# Side-chain preferences of a minibinder against a gammaproteobacterial DAC domain-containing protein

The binder covers a surface made largely of loops, grouped around a helix that exposes hydrophobic side chains and an arginine. This surface belongs to a DAC domain-containing protein from Gammaproteobacteria, and the sequence shown may be one domain of it.

Target sequence: MIENFKEILLKVEKKADDDFSGIGIVLYSEIKGIPIFPLHNYSFEAEDDVLVSTFVEISKLSNPFHDGFHLISSSLKLTHTSQYFSPSIVPGIEVDRARVAVGGRYMAALFGSCIQNILLTGIVTKSNGVVIFKNGMEVFSKERK

Starting minibinder, 88 residues: NDDDEEVEKIRQGINELAQEVIYSAGDDEEVSDELFLELYEFIQKYLKKIKDEKLKEFVLQILDLLYYMVPDSFKKEVKELMKEVKNQ

Here is the predicted structure of the unmutated complex.
């Protein structure tokens, strides 16, 4: 599962262009208990075979769906777009601030990875490249070129 | 009992404000001055009521995180507030 999720994020990062706003992605097993709220009146779904191209398109700053987090099911289908993702702040988690530029997306992904029904969280940003989290820890990181 | 309910209300207020401060920040951007100041002022308002050790630890953990997310101009205020909370 982590290898498939990692491959998706690496492909998104590689295909992103100058209009890239960043992206946050939640891989979940069950939707119950995931603290999300739609940022738009409209959300769409996508199958796994168009997932990378969909993420590249919606991560463009000019695309109205670029903000928030996107959720994919354990079958790697996009089920929710542009969600305000507001996990609880988790006590006792340490962040290596000396090596990592952080922002709201990073912190939401880090804390969100502690939620029982979340398998992994991940971000792709200009400053962090690709980072994947599990259980309040970075389990993969690749800095941008 | 009434003290326990007040401690929980303070904790919930701090948690909600901290979420707004942290999660509204852009990538590689500092937190909003206005949102940080709302949280800062809330903690100062209830400072003398932050005596419960678990609440103190929670507040200190949030402030330690925020130290790395606030503009340099607020880093002193964060450190001073951490000292005040610790001394409660």
């Amino acid at each position: 599962m982590i290898e498939n999720f990692k491959e998706i994020l690496l492909k998104v990062e590689k295909k992103a262009d100058d209009d890239f706003s960043g992206i946050g992605i939640v891989l979940y097993s069950e939707i119950k208990g995931i603290p999300i709220f739609p940022l738009h009146n409209y959300s769409f779904e996508a199958e796994d075979d168009v997932l990378v191209s969909t993420f590249v398109e919606i991560s463009k700053l000019s695309n109205p769906f670029h903000d928030g987090f996107h959720l994919i099911s354990s079958s790697l289908k996009l089920t929710h777009t542009s969600q305000y993702f507001s996990p609880s702040i988790v006590p006792g988690i340490e962040v290596d601030r000396a090596r990592v530029a952080v922002g709201g997306r990073y912190m939401a992904a880090l804390f969100g990875s502690c939620i029982q029904n979340i398998l992994l969280t991940g971000i792709v940003t200009k400053s962090n490249g690709v980072v994947i989290f599990k259980n309040g820890m970075e389990v993969f990181s690749k800095e941008r070129k | 009992n009434d003290d326990d309910e007040e401690v929980e209300k303070i904790r919930q207020g701090i948690n909600e404000l901290a979420q707004e401060v942290i999660y509204s920040a852009g990538d590689d951007e500092e937190v909003s001055d206005e949102l940080f100041l709302e949280l800062y002022e809330f903690i100062q308002k209830y400072l003398k009521k932050i005596k419960d050790e678990k609440l103190k630890e929670f507040v200190l953990q949030i402030l330690d995180l925020l130290y790395y997310m606030v503009p340099d101009s607020f880093k002193k205020e964060v450190k001073e507030l951490m000292k005040e909370v610790k001394n409660q």

The binder's first and third helices lie against target Ile89, Met107 and Phe111, while the loop after its first helix reaches target Gly104 and Arg105. Each candidate carries swaps in the binder and is compared with the parent, the best design so far. All structures and outcomes are computed, and none has been confirmed by experiment.

## The helices around target Ile89

Asn15→Ile/Tyr23→Phe, in the first helix, is predicted to be very harmful. Phe23 still rests against target Ser86, Pro87, Met107, Ala108 and Phe111, but without a hydroxyl it cannot hydrogen-bond to the Pro87 backbone. That loss is a plausible cause, although position 15 also gives up a faint contact with target Ile89.

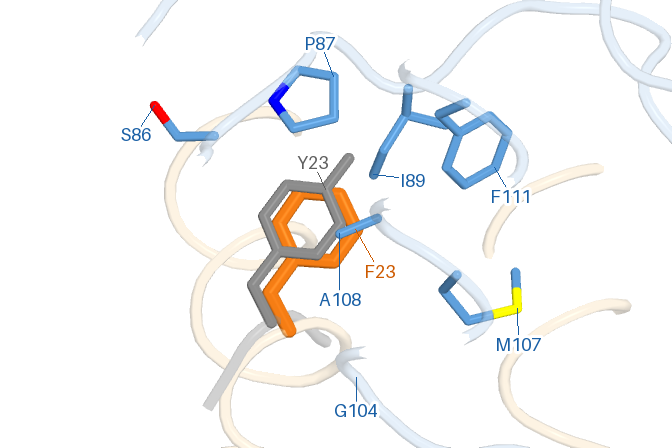
Tyr23→Phe beside target Pro87, Met107 and Phe111, with the old side chain gray, the new one orange and target residues blue. Only one of the repeated predictions is pictured each time, with dashes for its possible hydrogen bonds; the discussion ignores those that don't recur across predictions.

With Phe58→Tyr/Leu65→Arg in the third helix, the candidate is predicted to bind more weakly. Tyr58 keeps target Ile89 and adds Pro91, whereas Arg65 exchanges contact with target Met107 and Phe111 for a hydrogen bond to the Ile93 backbone. A charged side chain probably covers this hydrophobic patch poorly.

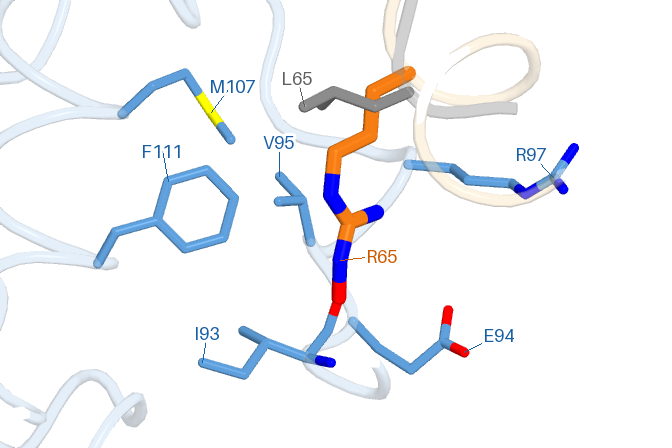
Leu65→Arg near target Ile93, Met107 and Phe111.

Gln19→Arg/Glu20→Lys is predicted to be helpful, and this candidate becomes the parent. In the first helix, Arg19 stays against target Ile89 and adds a hydrogen bond to Ser88, as suits a long side chain with a polar tip. Elsewhere, binder Asp64 gains a salt bridge to target Arg97. Lys20 has no stable partner on the target, but its contribution cannot be separated from that of Arg19.

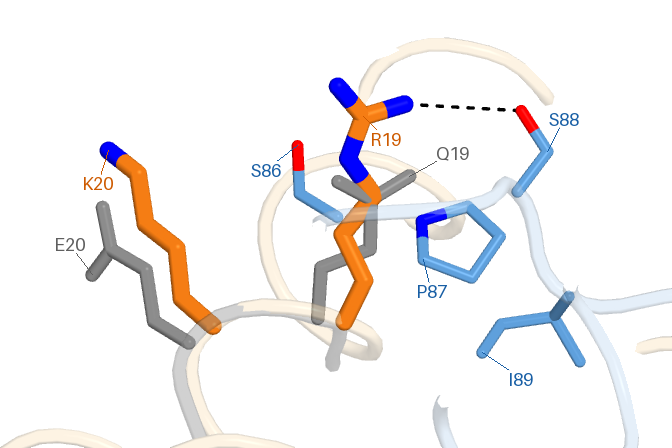
Gln19→Arg/Glu20→Lys with target Ser86 through Ile89.

The model finds Ala25→Val/Phe58→Tyr harmless but no improvement, so the parent stays. In the loop, Val25 retains the backbone hydrogen bond to target Gly104, which needs no particular side chain, but loses contact with Gly103. Tyr58 adds a hydrogen bond to the backbone of target Ile89, without net benefit to the pair.

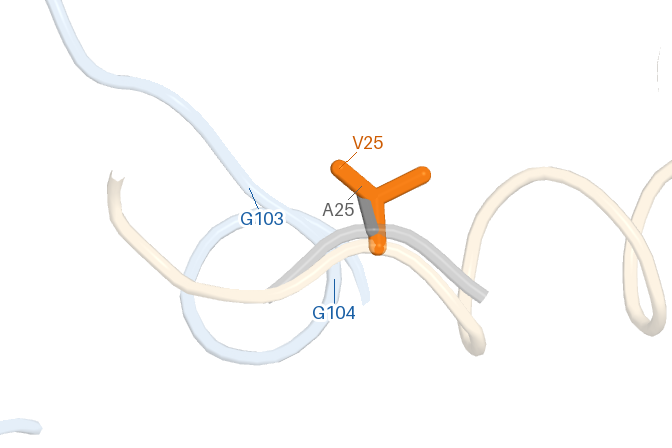
Ala25→Val next to target Gly103 and Gly104.

## The acidic loop and the helix leading into it

Asp27→Glu/Leu65→Met is predicted to be damaging. Glu27 forms hydrogen bonds with target Thr125, Ser127 and the Lys126 backbone, but the salt bridge to Arg105 disappears. Met65 still covers target Met107 and Phe111, with Val95 replacing Val100. The length of the acid may therefore matter at position 27, though the more flexible methionine could share the blame.

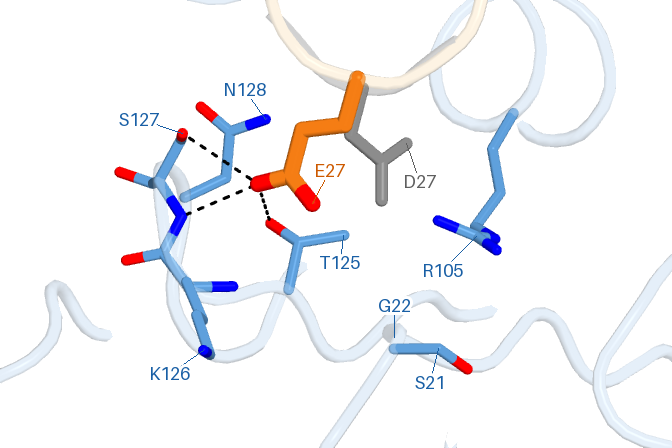
Asp27→Glu among target Arg105, Thr125, Lys126 and Ser127.

A candidate carrying Gly26→Thr/Asp28→Thr is less likely to bind, by the model. Asp28 in the parent hydrogen-bonds to target Ser127 and, backbone to backbone, to Val102, while neither threonine holds a lasting contact. Branched side chains, particularly in place of glycine, may disfavor the loop's shape.

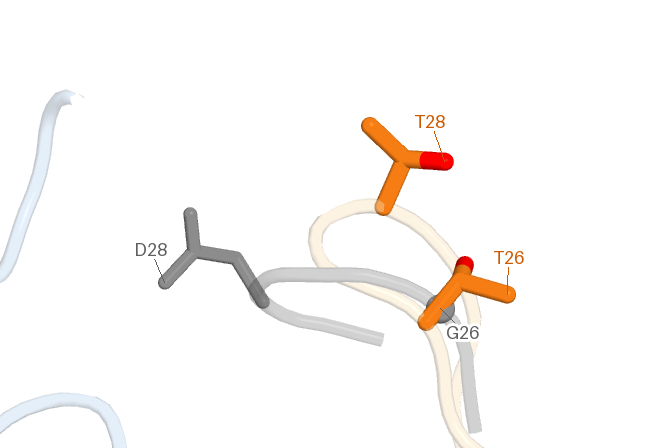
Gly26→Thr/Asp28→Thr, with the old binder laid onto the new pose and no target residue close enough to draw.

Much weaker binding is predicted for Asn15→Thr/Arg19→Leu. In the parent, both residues hydrogen-bond to target Ser88, and Asn15 also bonds to the backbone of target Ile89. Thr15 only grazes the target, and Leu19 lies against it without polar bonds. This stretch of target loop appears to need hydrogen-bonding partners as well as cover.

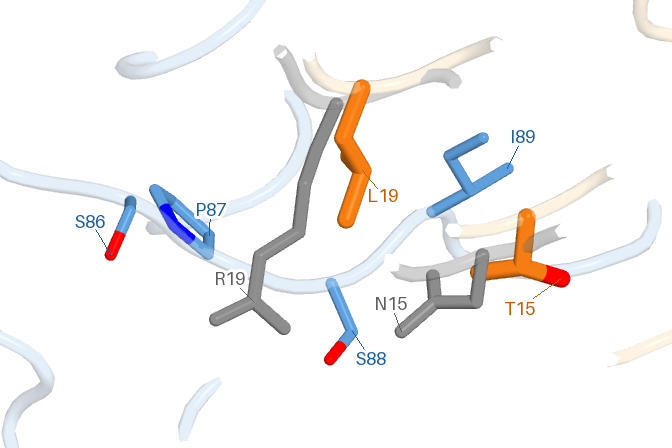
Asn15→Thr/Arg19→Leu facing target Ser88 and Ile89.

Asp27→Ser/Asp28→Leu is predicted to be severely damaging. The short, neutral Ser27 cannot keep the salt bridge to target Arg105, and Leu28 loses the bonds to target Val102 and Ser127. Removing both acids probably leaves the binder's loop poorly anchored.

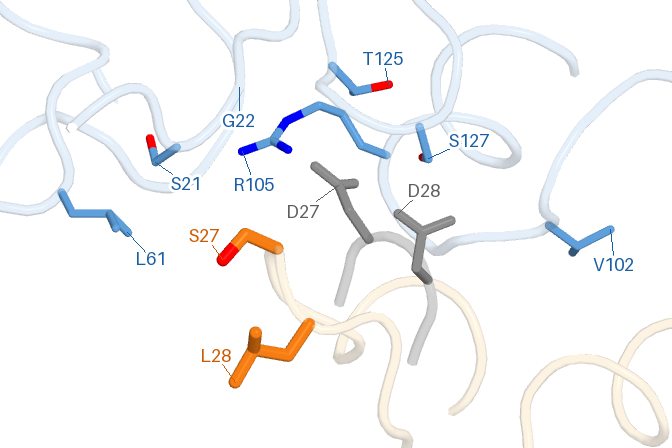
Asp27→Ser/Asp28→Leu with target Val102, Arg105 and Ser127.

In the first helix, Ala18→Gly/Arg19→Asn is predicted to be harmful. Asn19 bonds to the backbone of target Pro87 but gives up Ser88 and Ile89, perhaps for lack of reach. Position 18 remains marginal to the interface, although glycine could destabilize the helix.

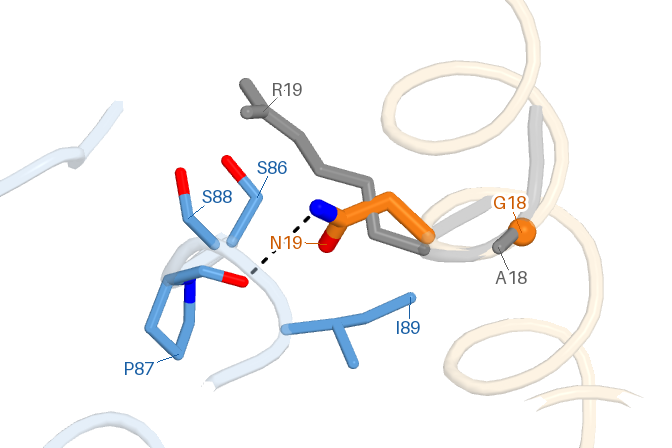
Ala18→Gly/Arg19→Asn near target Pro87, Ser88 and Ile89.

## The third helix and its surroundings

Leu65→Ile/Tyr68→Phe is predicted to be tolerated, roughly matching the parent without replacing it. Ile65 keeps target Met107 and Phe111, and Phe68 stays against target Arg97 despite losing the hydrogen bond to it. Both leave target Val100. Hydrophobic bulk and an aromatic ring seem sufficient at these respective positions.

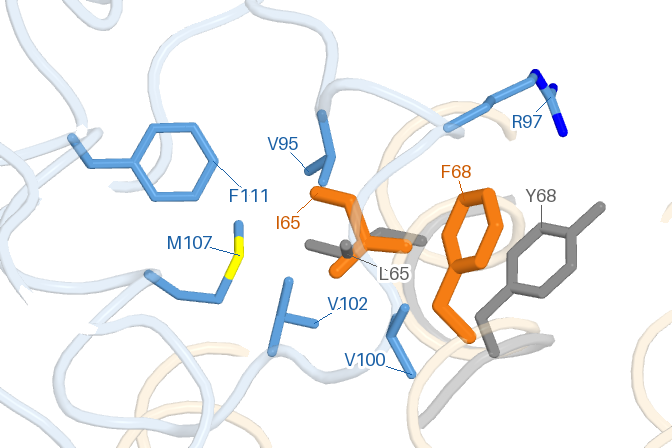
Leu65→Ile/Tyr68→Phe with target Arg97, Val100, Met107 and Phe111.

By the model, Asn15→Leu/Phe58→Pro makes binding far less likely. Leu15 cannot reproduce the hydrogen bonds to target Ser88 and Ile89, Pro58 loses target Ile89 and Pro91, and the binder shifts on the surface. Proline also lacks a backbone NH and may distort the third helix.

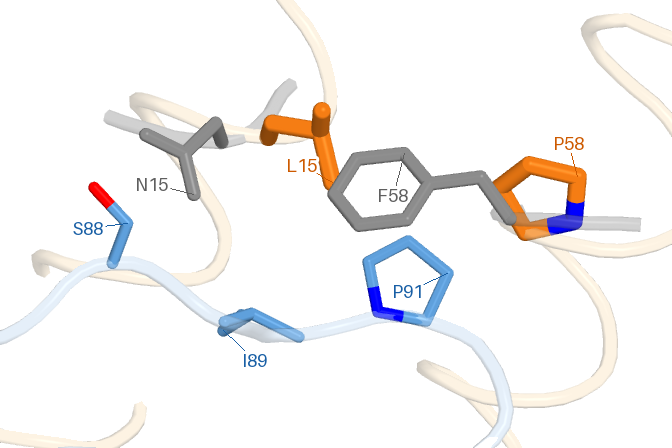
Asn15→Leu/Phe58→Pro around target Ser88, Ile89 and Pro91.

Arg11→Tyr/Leu65→Ile leaves predicted binding about unchanged and is not carried forward. Tyr11, in the first helix, merely brushes target Ile89 and Pro91, where arginine has no stable contact. Ile65 again covers target Met107 and Phe111, supporting the view that it can stand in for leucine.

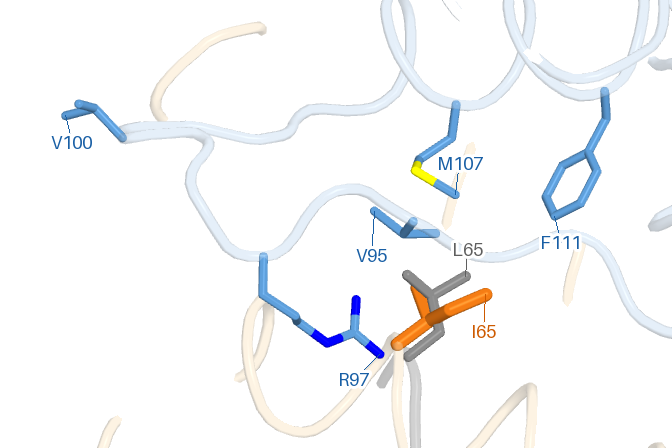
Leu65→Ile beside target Val95, Met107 and Phe111.

For Glu29→Tyr/Asp64→Ser, the prediction is weaker binding. Ser64 loses the salt bridge to target Arg97, while Tyr29, in the loop, loses only a glancing contact with target Ala101. The missing charge pair is the likelier cause, though neither swap is tested alone.

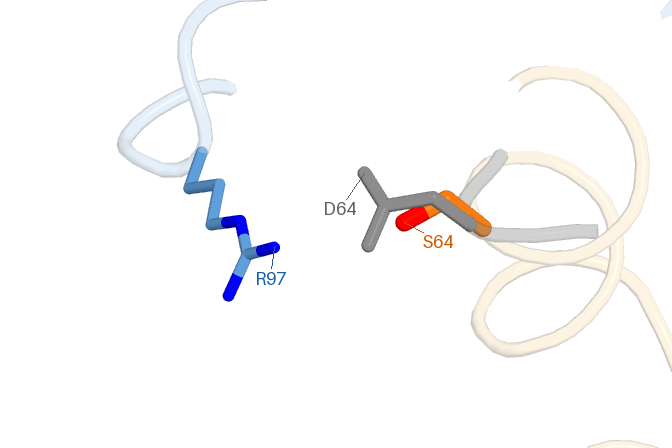
Asp64→Ser opposite target Arg97.

## The loop and its flanking helices

Ala25→Asp/Asp27→Tyr is predicted to be harmful. Tyr27 finds a broad surface on the target, comprising Gly68, Phe69, Tyr84, Phe85, Gly104 and Arg105, and bonds to the Phe85 backbone. However, the salt bridge to target Arg105 is gone, as is the backbone bond from position 25 to target Gly104. The added packing apparently does not repay these losses.

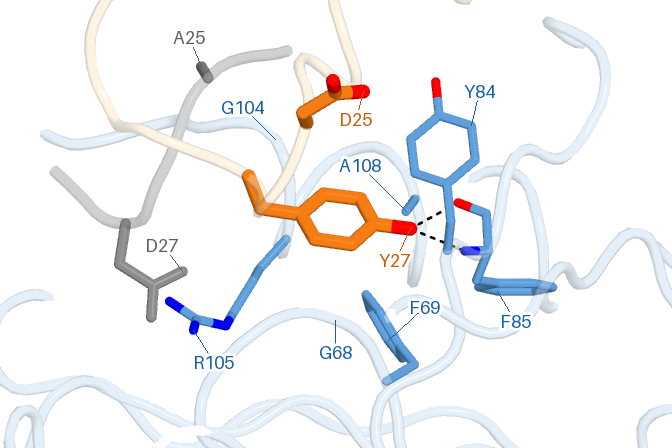
Ala25→Asp/Asp27→Tyr near target Tyr84, Phe85 and Arg105, with the old binder laid onto the new pose.

The Ser32→Leu/Tyr68→Leu candidate is expected to bind more weakly. Leu68 scarcely reaches target Arg97, against which tyrosine both packs and hydrogen-bonds, suggesting that a flat ring suits this site. Loop position 32 has no stable target contact in either form, yet the loop loses its bonds to target Gly104 and Arg105, for reasons the contacts do not reveal.

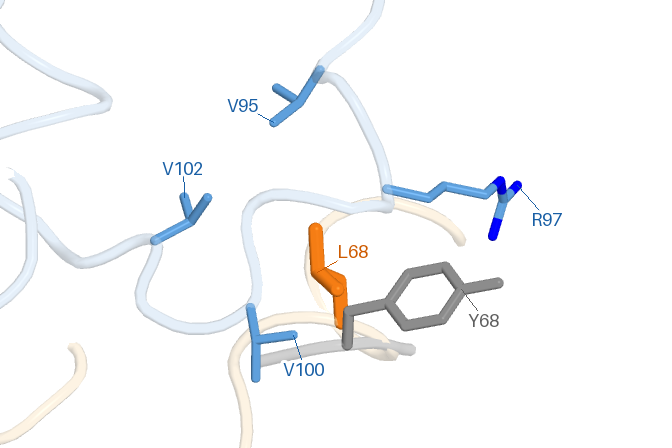
Tyr68→Leu with target Val95, Arg97 and Val100.

Asp27→Asn/Asp28→Tyr is predicted to be highly damaging. Asn27 resembles aspartate in size but cannot form the salt bridge to target Arg105, which points to a need for charge. Tyr28 keeps the backbone bond to target Val102 and touches Ser127, but no longer hydrogen-bonds to that serine.

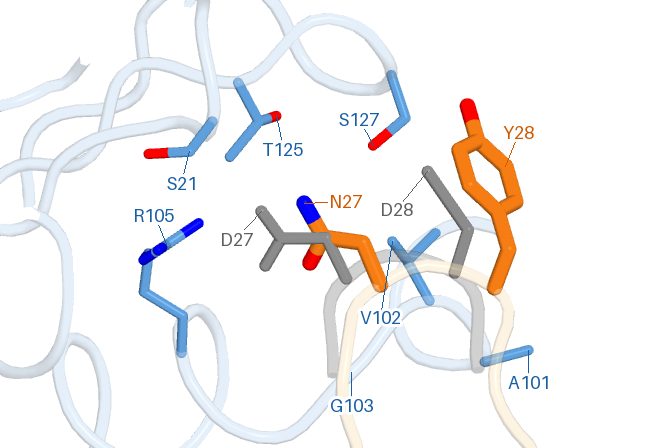
Asp27→Asn/Asp28→Tyr among target Val102, Arg105 and Ser127.

Asn15→Gln/Asp28→Glu is predicted to be advantageous, and both swaps pass into the parent. Each adds a methylene while keeping its functional group. Gln15 loses the hydrogen bond to target Ser88 but retains the one to the Ile89 backbone and lies against both residues. Glu28 keeps the bond to target Ser127 and gains packing with it and Ala101, while the Val102 backbone bond is lost. The extra reach may improve the fit at either site or both.

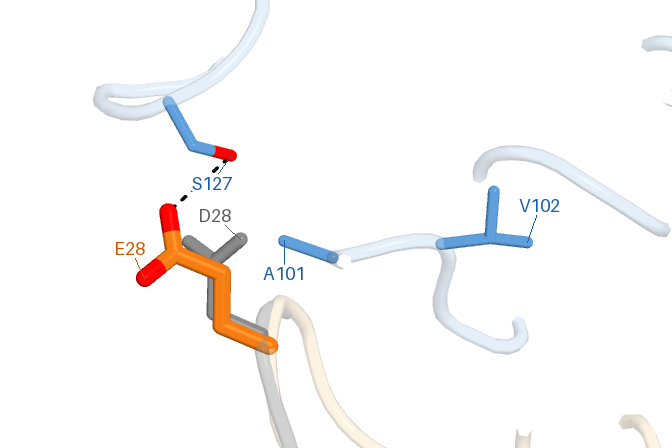
Asp28→Glu beside target Ala101, Val102 and Ser127.

With Ile22→Leu/Asp27→Ser, the model makes binding less likely. Leu22, in the first helix, keeps target Ile89 but trades Met107 for Phe111. Ser27 again forfeits the salt bridge to target Arg105, a probable cause given that every candidate replacing Asp27 fares worse than its parent.

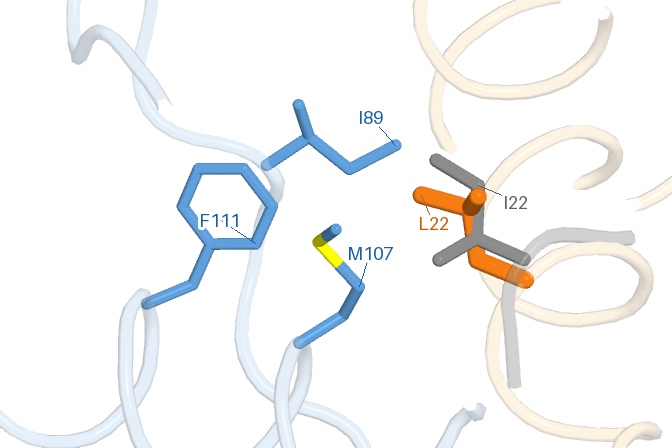
Ile22→Leu with target Ile89, Met107 and Phe111.

## The interface as a whole

The best design carries Asn15→Gln/Gln19→Arg/Glu20→Lys/Asp28→Glu. It is predicted to bind much more tightly than the starting design, and its interface is modelled with confidence.

Final sequence: NDDDEEVEKIRQGIQELARKVIYSAGDEEEVSDELFLELYEFIQKYLKKIKDEKLKEFVLQILDLLYYMVPDSFKKEVKELMKEVKNQ

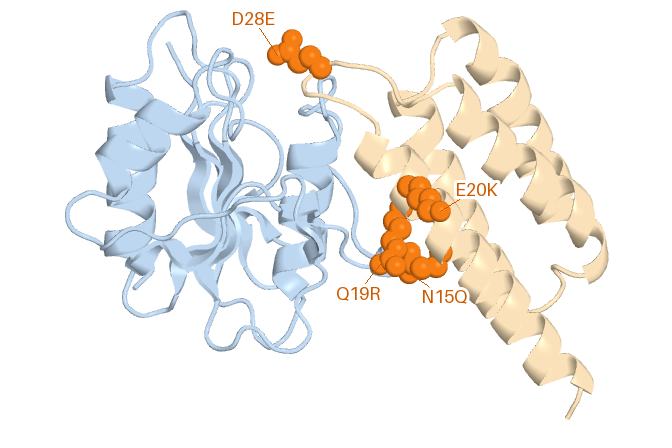
The final complex, with the target pale blue, the binder pale orange and side chains that differ from the start as orange spheres.

Because the swaps come in pairs, preferences at single positions remain inferences. Along target Ser86 to Ile89, the predictions favor long hydrogen-bonding side chains, namely binder Gln15 and Arg19, together with the hydroxyl of Tyr23. Binder Ile22, Phe58, Ile62, Leu65 and Met69 supply hydrophobic cover for target Ile89 and Met107, while binder Gln61 bonds to the target's loop backbone. Valine at binder position 25, tyrosine at 58 and isoleucine at 65 appear acceptable.

The predictions also favor an acid opposite each target arginine at the interface: binder Asp27 for target Arg105, and binder Asp64, supported by an aromatic ring at 68, for target Arg97. An acid at binder position 28, glutamate in the best design, serves target Ser127. They disfavor replacing Asp27 even with glutamate, removing the charge at 28 or 64, placing purely hydrophobic residues at 15 or 19, putting arginine at 65, and introducing proline or glycine into the contacting helices.